# Reading the interface of a minibinder for histidine-rich glycoprotein

The target is a cystatin domain of human histidine-rich glycoprotein: NTKDSPVLIDFFEDTERYRKQANKALEKYKEENDDFASFRVDRIERVARVRGGEGTGYFVDFSVRNCPRHHFPRHPNVFGFCRADLFYDVEALDLESPKNLVINCEVFDPQEHENING

The starting design is a 91-residue minibinder: MKNSKKEIIEQLVELGKFILMMDEKEAKELGKKLKEAEDKSVDELLEIFKDYGDELEKEEAKKGENPKKLFKLRNFGRSHKFFKIFFKGKN

Structure prediction before any mutation:
Amino acid sequence: NTKDSPVLIDFFEDTERYRKQANKALEKYKEENDDFASFRVDRIERVARVRGGEGTGYFVDFSVRNCPRHHFPRHPNVFGFCRADLFYDVEALDLESPKNLVINCEVFDPQEHENING
Amino acid sequence: MKNSKKEIIEQLVELGKFILMMDEKEAKELGKKLKEAEDKSVDELLEIFKDYGDELEKEEAKKGENPKKLFKLRNFGRSHKFFKIFFKGKN
Repeated sequence: NTKDSPVLIDFFEDTERYRKQANKALEKYKEENDDFASFRVDRIERVARVRGGEGTGYFVDFSVRNCPRHHFPRHPNVFGFCRADLFYDVEALDLESPKNLVINCEVFDPQEHENING
Repeated sequence: MKNSKKEIIEQLVELGKFILMMDEKEAKELGKKLKEAEDKSVDELLEIFKDYGDELEKEEAKKGENPKKLFKLRNFGRSHKFFKIFFKGKN
């Protein structure tokens, strides 16, 4: 009886195993956010998994860096942070097709932050 | 084995520390707020969690010291919605 099963939370040290999921999430974000077209996943910073009676969720925090088509950034001062929430129902057979994937990203702009703090 | 309210409260505090970057003081404060409402529904506990996250967001935006933490706090509303799914049917 899954309704009576405990909710279980796992925090992963080997975050790189979830890079494929982070890449999938970023590609989804790019479909509706043209400003991120040349960004790539940089580091997978934190991954948590929550398992409950209704299914399993993965919460993946990762950084992204701008990588223009024909130019490598020499100074990665244009980067961002992303949070991807991936959900799988109890019937999921693998991690390739989440039932729901929500992602948001935000760009870090040092010039804007310097102006705020003076 | 079923989740007790005590276990649910502990799980929410651990999520706050990991997902929202709550420090030990913030985690203790959240735990206190949740324990004071231990006899209420899980949905009410989740709302307390969300409200506390909103309080931390306002504080972090005012300080402007940790943009990564502020980002995580601003996106908590979406993650909170998913927590209702995980805890659905729990009392």

The site lies mostly on the target's β-strands, where nonpolar side chains such as Val7, Phe11, Val50, Phe59, Phe81 and Phe87 mix with charged ones such as Arg46, Asp61, Arg83 and Asp85. The binder covers it mainly with helices 1 and 4. All structures and binding effects here are inferred by computation, not observed in experiments.

Each variant is built on, and compared with, the best design so far, called the reference. At first this is the starting design.

## K72L and S79P

On binder helix 4, Lys72 forms a salt bridge with target Asp61 but lies near the like-charged Arg46. Binder Ser79 touches target Phe59 and hydrogen-bonds to Arg83 and Asp85. What happens when K72L and S79P make both nonpolar?

Predicted binding hardly moves, and the reference stays. Leu72 rests against target Phe81 and Arg83, and Pro79 against Phe59 and Asp85. Proline tends to strain helices, so opposing effects could be cancelling.

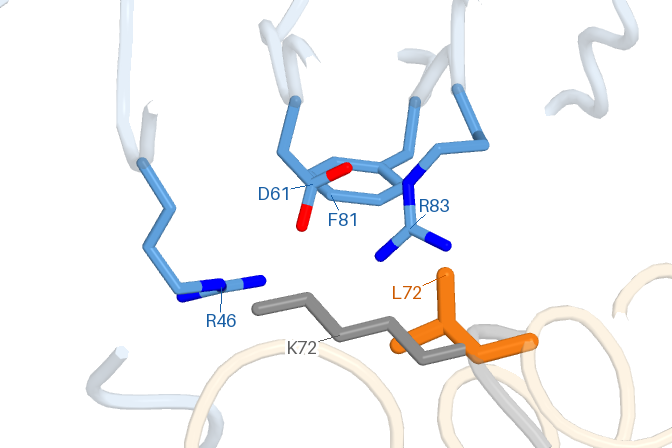
K72L beside target Arg46, Asp61, Phe81 and Arg83, with the old side chain gray, the new one orange and target residues blue. The close-ups each come from a single predicted structure, whose polar contacts are dashed; the discussion ignores those that don't recur across predictions.

## K68R

Binder Lys68, on helix 4, pairs with target Glu45 and leans on Phe81. Does K68R, with its broader charged group, make a difference?

The calculation has no real preference, so lysine stays. Arginine keeps both interactions and appears to do the same job.

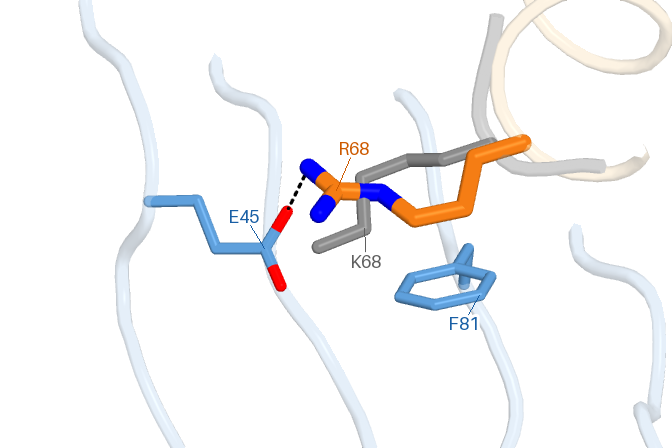
K68R with target Glu45 and Phe81.

## M1I and F82M

The binder's terminal Met1 only grazes target Asp4, Ser5 and Pro6, while its Phe82, on helix 4, lies against target Asp85 and Phe87. How do M1I and F82M fare?

They are predicted to bind about as well as the reference and are not kept. Ile1 remains peripheral, and Met82 keeps the ring's partners while adding target Phe59, suggesting that a ring is optional here.

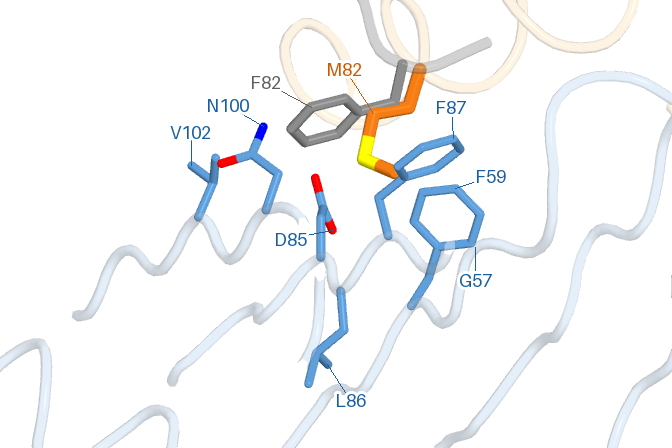
F82M with target Phe59, Asp85, Phe87 and their neighbors.

## I85Y and F86T

Near the end of binder helix 4, Ile85 touches target Glu54, and Phe86 spreads across target Val50, Gly55, Thr56, Gly57, Phe59 and Phe87. What follows when I85Y enlarges one and F86T shrinks the other?

The computed result is a tie, leaving the reference in place. Tyr85 meets target Phe87, and Thr86 meets Val50, Arg51 and Thr56. The broad footprint of binder Phe86 may be worth less than it looks.

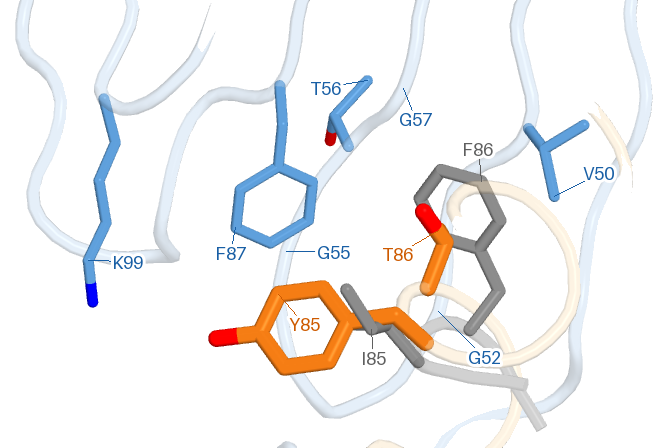
I85Y and F86T among target residues including Val50, Thr56 and Phe87.

## E14M and S79Y

Binder Glu14, on helix 1, rests on target Phe11, and binder Ser79 hydrogen-bonds to target Arg83 and Asp85. How does the site respond to E14M and S79Y?

Predicted binding is much the same, and neither mutation is retained. Met14 still touches target Phe11. Tyr79 lies against target Phe59 and Arg83 and hydrogen-bonds to the latter, which may help accommodate its bulk.

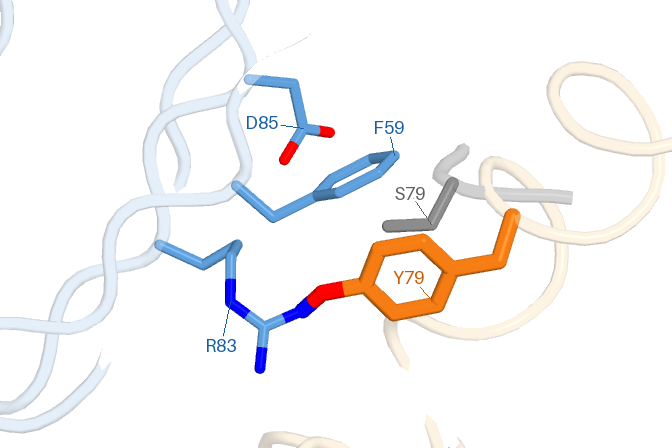
S79Y with target Phe59, Arg83 and Asp85.

## F86I

The ring of binder Phe86 covers target Gly55 through Gly57, along with Val50, Phe59 and Phe87. What does F86I do on its own?

It is predicted to bind far better and becomes the reference. Ile86 sits against target Val50, Arg51 and Phe87, and binder Ser79 gains a backbone hydrogen bond with target Asp85. A compact, branched hydrocarbon may let the helix settle more comfortably. Threonine has a similar shape but is polar, and it came with a second mutation.

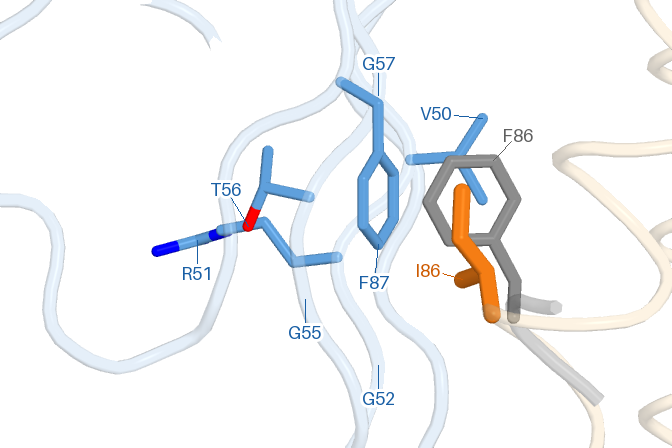
F86I with target Val50, Arg51, Phe87 and nearby residues.

## F18E

On helix 1, binder Phe18 contacts target Phe11, Arg46, Val47 and Ala48, and its backbone hydrogen-bonds to Arg46. What comes of introducing a charge with F18E?

The calculation rates the two about equally, so phenylalanine remains. Glu18 keeps the backbone bond and the contact with target Phe11, and forms a salt bridge with Arg46 that plausibly offsets the lost packing.

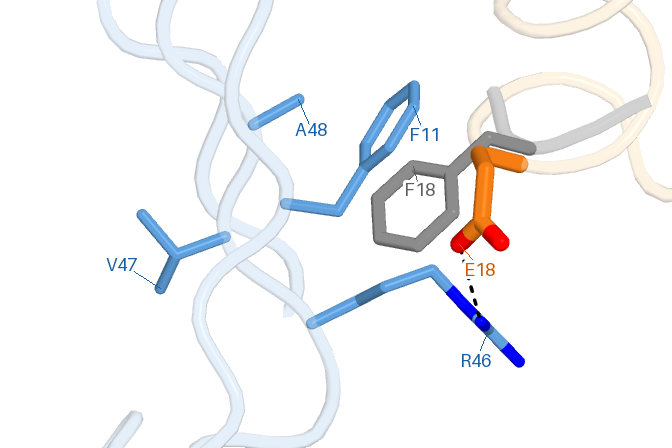
F18E with target Phe11, Arg46, Val47 and Ala48.

## I19F and F82I

Binder Ile19, on helix 1, touches target Phe59 and bonds through its backbone to Arg83. Binder Phe82 now contacts target Phe59, Asp85, Phe87 and Asn100. What if I19F and F82I exchange their side chains?

The pair is probably disfavored by the calculation and is set aside. Phe19 adds packing against target Arg83, while Ile82 loses target Phe87 and Asn100. That loss might matter, but the two mutations cannot be separated here.

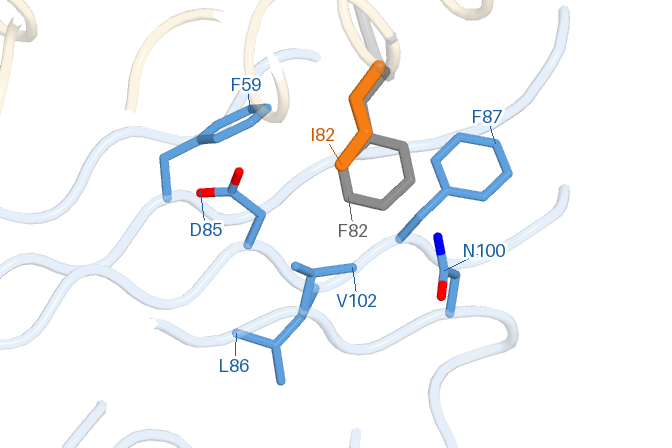
F82I with target residues including Phe59, Asp85, Phe87 and Asn100.

## E14I and F82Y

Binder Glu14 lies on target Phe11, and binder Phe82 reaches from target Phe59 and Asp85 to Phe87 and Asn100. Which way do E14I and F82Y move the prediction?

This variant is predicted to bind worse and is dropped. Ile14 keeps target Phe11, but Tyr82 leaves Phe59 and Asp85 and picks up Val102. The hydroxyl may steer the ring away, though its effect is not isolated.

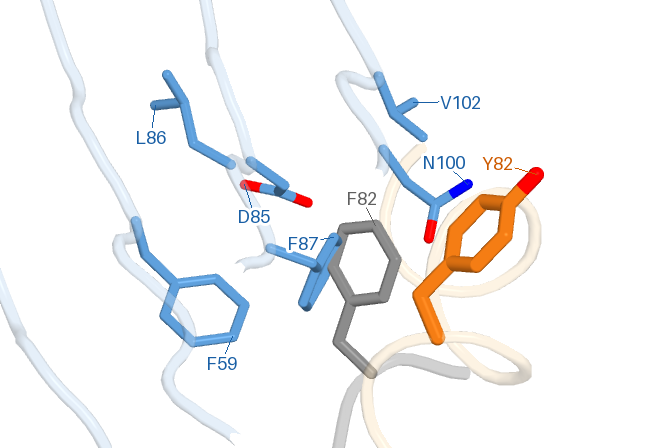
F82Y with target residues including Phe59, Asp85, Phe87 and Val102.

## I19F and K72L

Binder Ile19 touches target Phe59. Binder Lys72 bridges to target Asp61 while sitting close to the positive Arg46 and Arg83. How do I19F and K72L behave together?

The calculation favors them, and both enter the reference. Phe19 lies against target Phe59 and Arg83, and Leu72 against Phe81 and Arg83. Relieving charge repulsion while packing around the arginine may outweigh the lost salt bridge. Neither mutation brought a gain with its earlier partner, so the credit belongs to the pair.

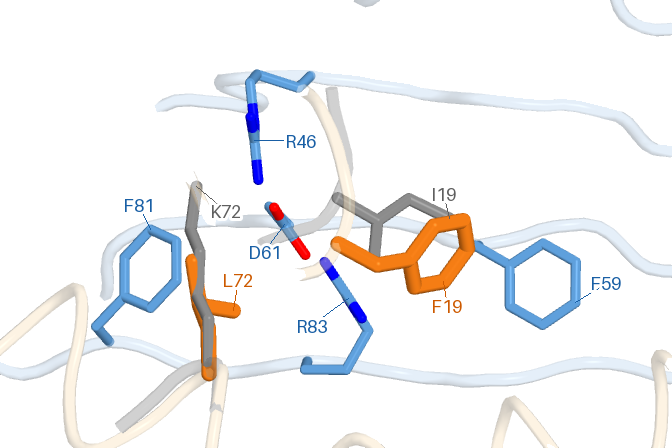
I19F and K72L with target Arg46, Phe59, Asp61, Phe81 and Arg83.

## F82I and K90Q

Binder Phe82 still contacts target Phe59, Asp85, Phe87 and Asn100. In the binder's tail, Lys90 touches target Val7 and hydrogen-bonds to the backbone of Ser5. What do F82I and K90Q change?

Very little changes in predicted binding, and the reference holds. Gln90 reproduces lysine's interactions, and Ile82 keeps its predecessor's partners except target Asn100, so both seem adequate substitutes.

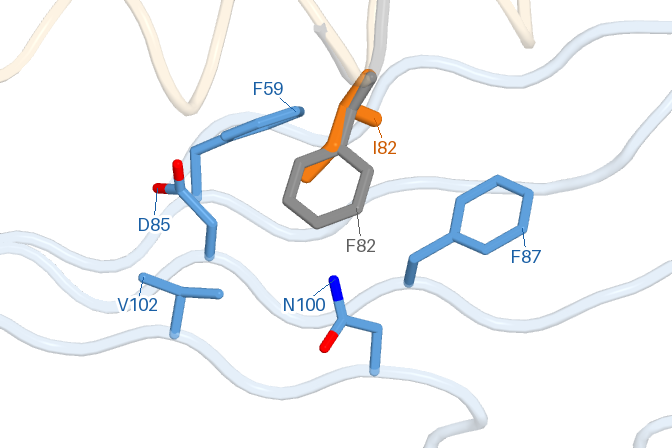
F82I with target Phe59, Asp85, Phe87, Asn100 and Val102.

## F18V and F87Y

Binder Phe18 spans target Phe11 and Arg46 through Ala48, while the binder's own Phe87, on helix 4, touches target Val7. What is the effect of F18V with F87Y?

The pair is disfavored by the calculation and is not carried forward. Tyr87 still meets target Val7, but Val18 falls short of Val47 and Ala48. Lost coverage without a compensating salt bridge is a likely cause, although the tyrosine may contribute.

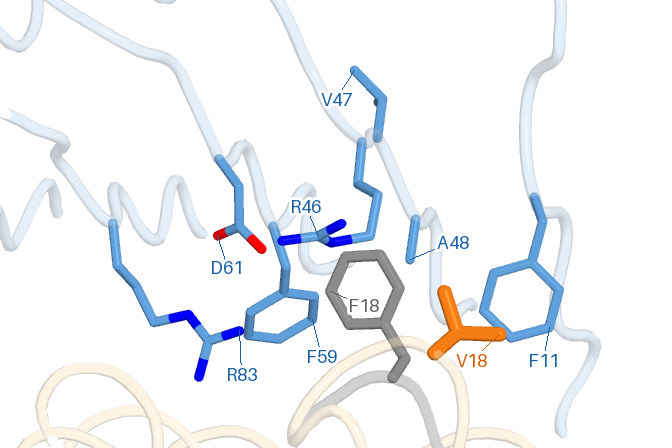
F18V with target Phe11, Arg46, Val47, Ala48 and surrounding residues.

## R78N and S79F

On binder helix 4, Arg78 leans on target Val102, and Ser79 touches target Phe59 and hydrogen-bonds to Asp85. Where do R78N and S79F lead?

The variant is predicted to bind far worse and is discarded. Asn78 scarcely reaches the target, and Phe79 keeps target Phe59 but loses the hydrogen bond. Since tyrosine and proline were tolerated at position 79 in other pairings, neither bulk nor the missing bond is a sufficient explanation. Their combination with a shorter residue 78 may be responsible.

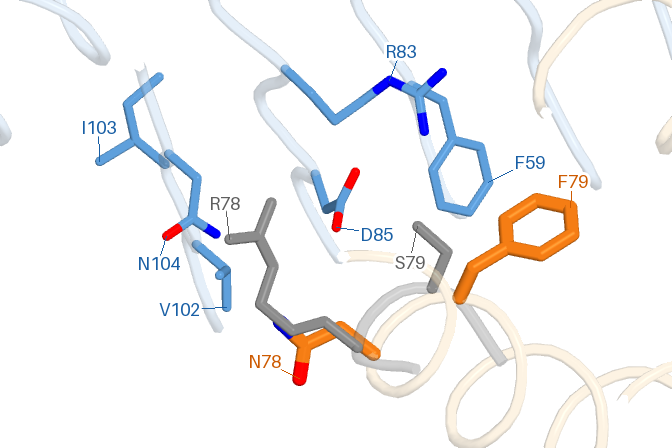
R78N and S79F with target residues including Phe59, Asp85 and Val102.

## E14I and I85R

Binder Glu14 contacts target Phe11, and binder Ile85 now rests on target Phe87. What happens when E14I removes one charge and I85R adds another?

The calculation finds little difference, so neither is adopted. Ile14 adds target Ile9, while Arg85 forms a salt bridge with target Glu54 and a hydrogen bond with Asn100. Meanwhile binder Asn3 loses its hold on target Pro6 and Val7, so gains and losses may balance.

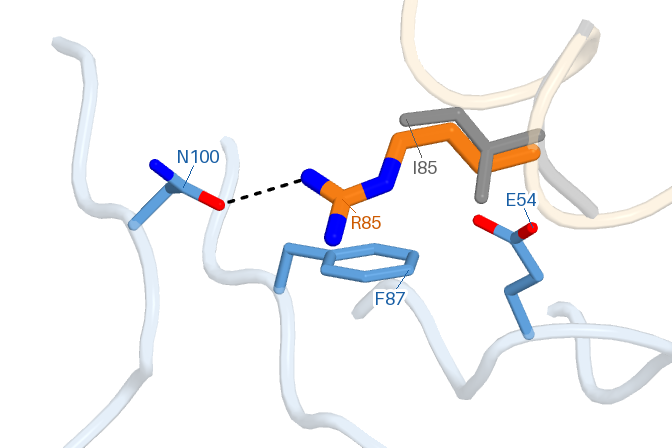
I85R with target Glu54, Phe87 and Asn100.

## K88N

Binder Lys88, in the loop after helix 4, lies against target Glu54. Does shortening it with K88N matter?

Predicted binding is essentially unchanged, and lysine stays. Asn88 leaves target Glu54 and merely brushes Lys3, suggesting that this edge contact contributes little.

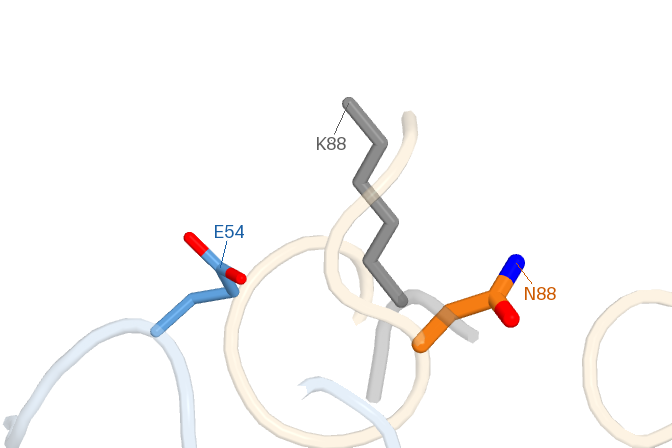
K88N with target Glu54.

## Q11L and I86F

Binder Gln11, on helix 1, touches target Val7 and Ile9 and hydrogen-bonds to the Val7 backbone. Binder Ile86 contacts target Val7, Val50 and Phe87. What results from Q11L together with the reversal I86F?

The variant comes out about level in the calculation, and the reference is retained. Leu11 keeps the packing without the hydrogen bond, and Phe86 again covers target Gly55 through Gly57. The contacts do not explain why undoing a large gain costs so little. Leu11 may compensate, or isoleucine's advantage may depend on the rest of the binder.

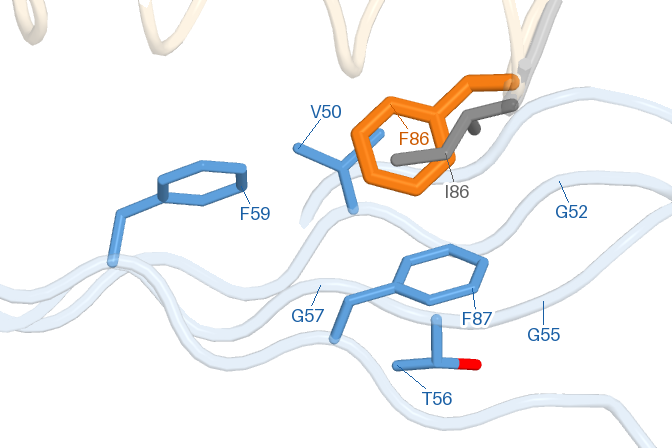
I86F with target residues including Val50, Gly55, Gly57, Phe59 and Phe87.

## F18M

Binder Phe18 lays its ring across target Phe11, Arg46, Val47 and Ala48. How does the flexible, nonpolar side chain of F18M compare?

It is predicted to bind worse, so the ring stays. Met18 holds target Phe11 and Arg46 but misses Val47 and Ala48, as valine did. Hydrophobicity alone seems insufficient: the position appears to need the ring's coverage or a substitute such as glutamate's salt bridge.

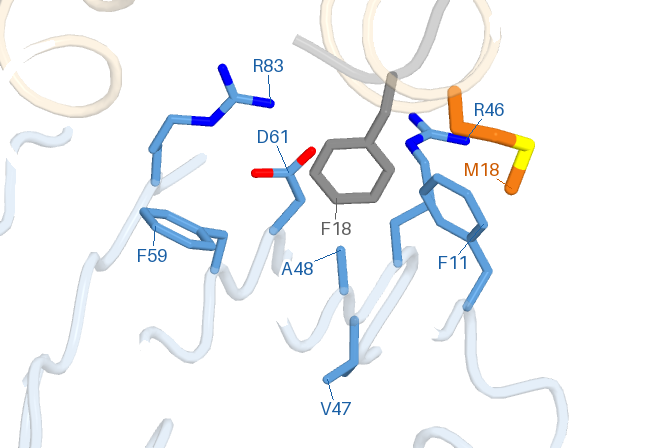
F18M with target Phe11, Arg46, Val47, Ala48 and their neighbors.

## F82I and F83L

Binder Phe82 contacts target Phe59, Asp85, Phe87 and Asn100, and its helix 4 neighbor Phe83 touches target Phe59. What happens when F82I and F83L remove both rings?

The calculation slightly favors this variant, which becomes the reference. Ile82 keeps target Phe59 and Asp85, Leu83 reaches Val50 as well as Phe59, and binder Phe18 also gains contact with target Phe59. Smaller side chains may fit together better around that ring. F82I gave no gain in earlier pairings, which hints at a role for Leu83 without isolating it.

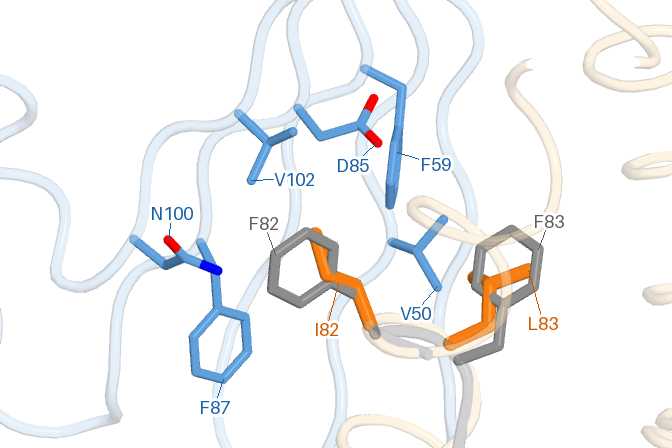
F82I and F83L with target residues including Val50, Phe59, Asp85 and Phe87.

## What the target wants from a binder

The best design carries I19F, K72L, F82I, F83L and I86 from the F86I mutation, and is predicted to bind far better than the start, with a confidently modelled interface: MKNSKKEIIEQLVELGKFFLMMDEKEAKELGKKLKEAEDKSVDELLEIFKDYGDELEKEEAKKGENPKKLFLLRNFGRSHKILKIIFKGKN

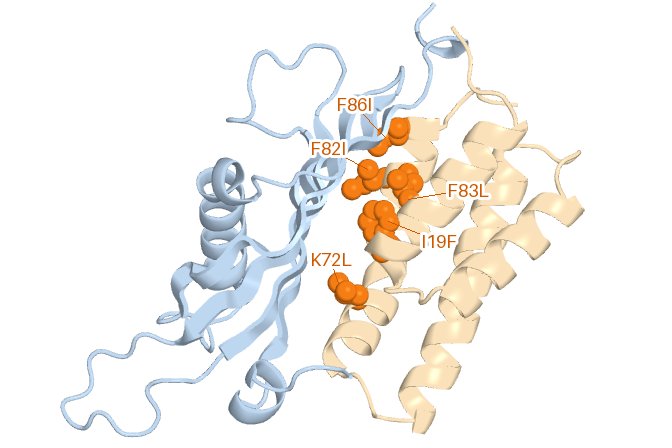
The final complex, with the target pale blue, the binder pale orange and side chains that differ from the start as orange spheres.

The predictions favor aromatic side chains on binder helix 1. Phe18 covers target Phe11 and Arg46 through Ala48, and Phe19 meets target Phe59 and Arg83. Phe19 is favored together with leucine at binder position 72, which replaces a positive charge beside the target's arginines.

Toward the end of helix 4, they favor aliphatic side chains at binder positions 82, 83 and 86, against target Val50, Phe59 and Phe87. Ile86 gives the largest predicted gain, though its advantage may depend on context. Binder Phe71, lying over target Phe81 through Arg83 and Asn104 through Glu106, and binder Asn75, hydrogen-bonded to target Asn104, also carry the modelled interface, but no variant tests them.

The predictions argue against valine or methionine at binder position 18, tyrosine at 82, and R78N combined with S79F, although only F18M is tested alone. Changes at the rim, such as binder positions 68, 88 and 90, make little computed difference. Overall, the calculation favors side chains shaped to fit the target's central strands over those that simply touch more of its surface.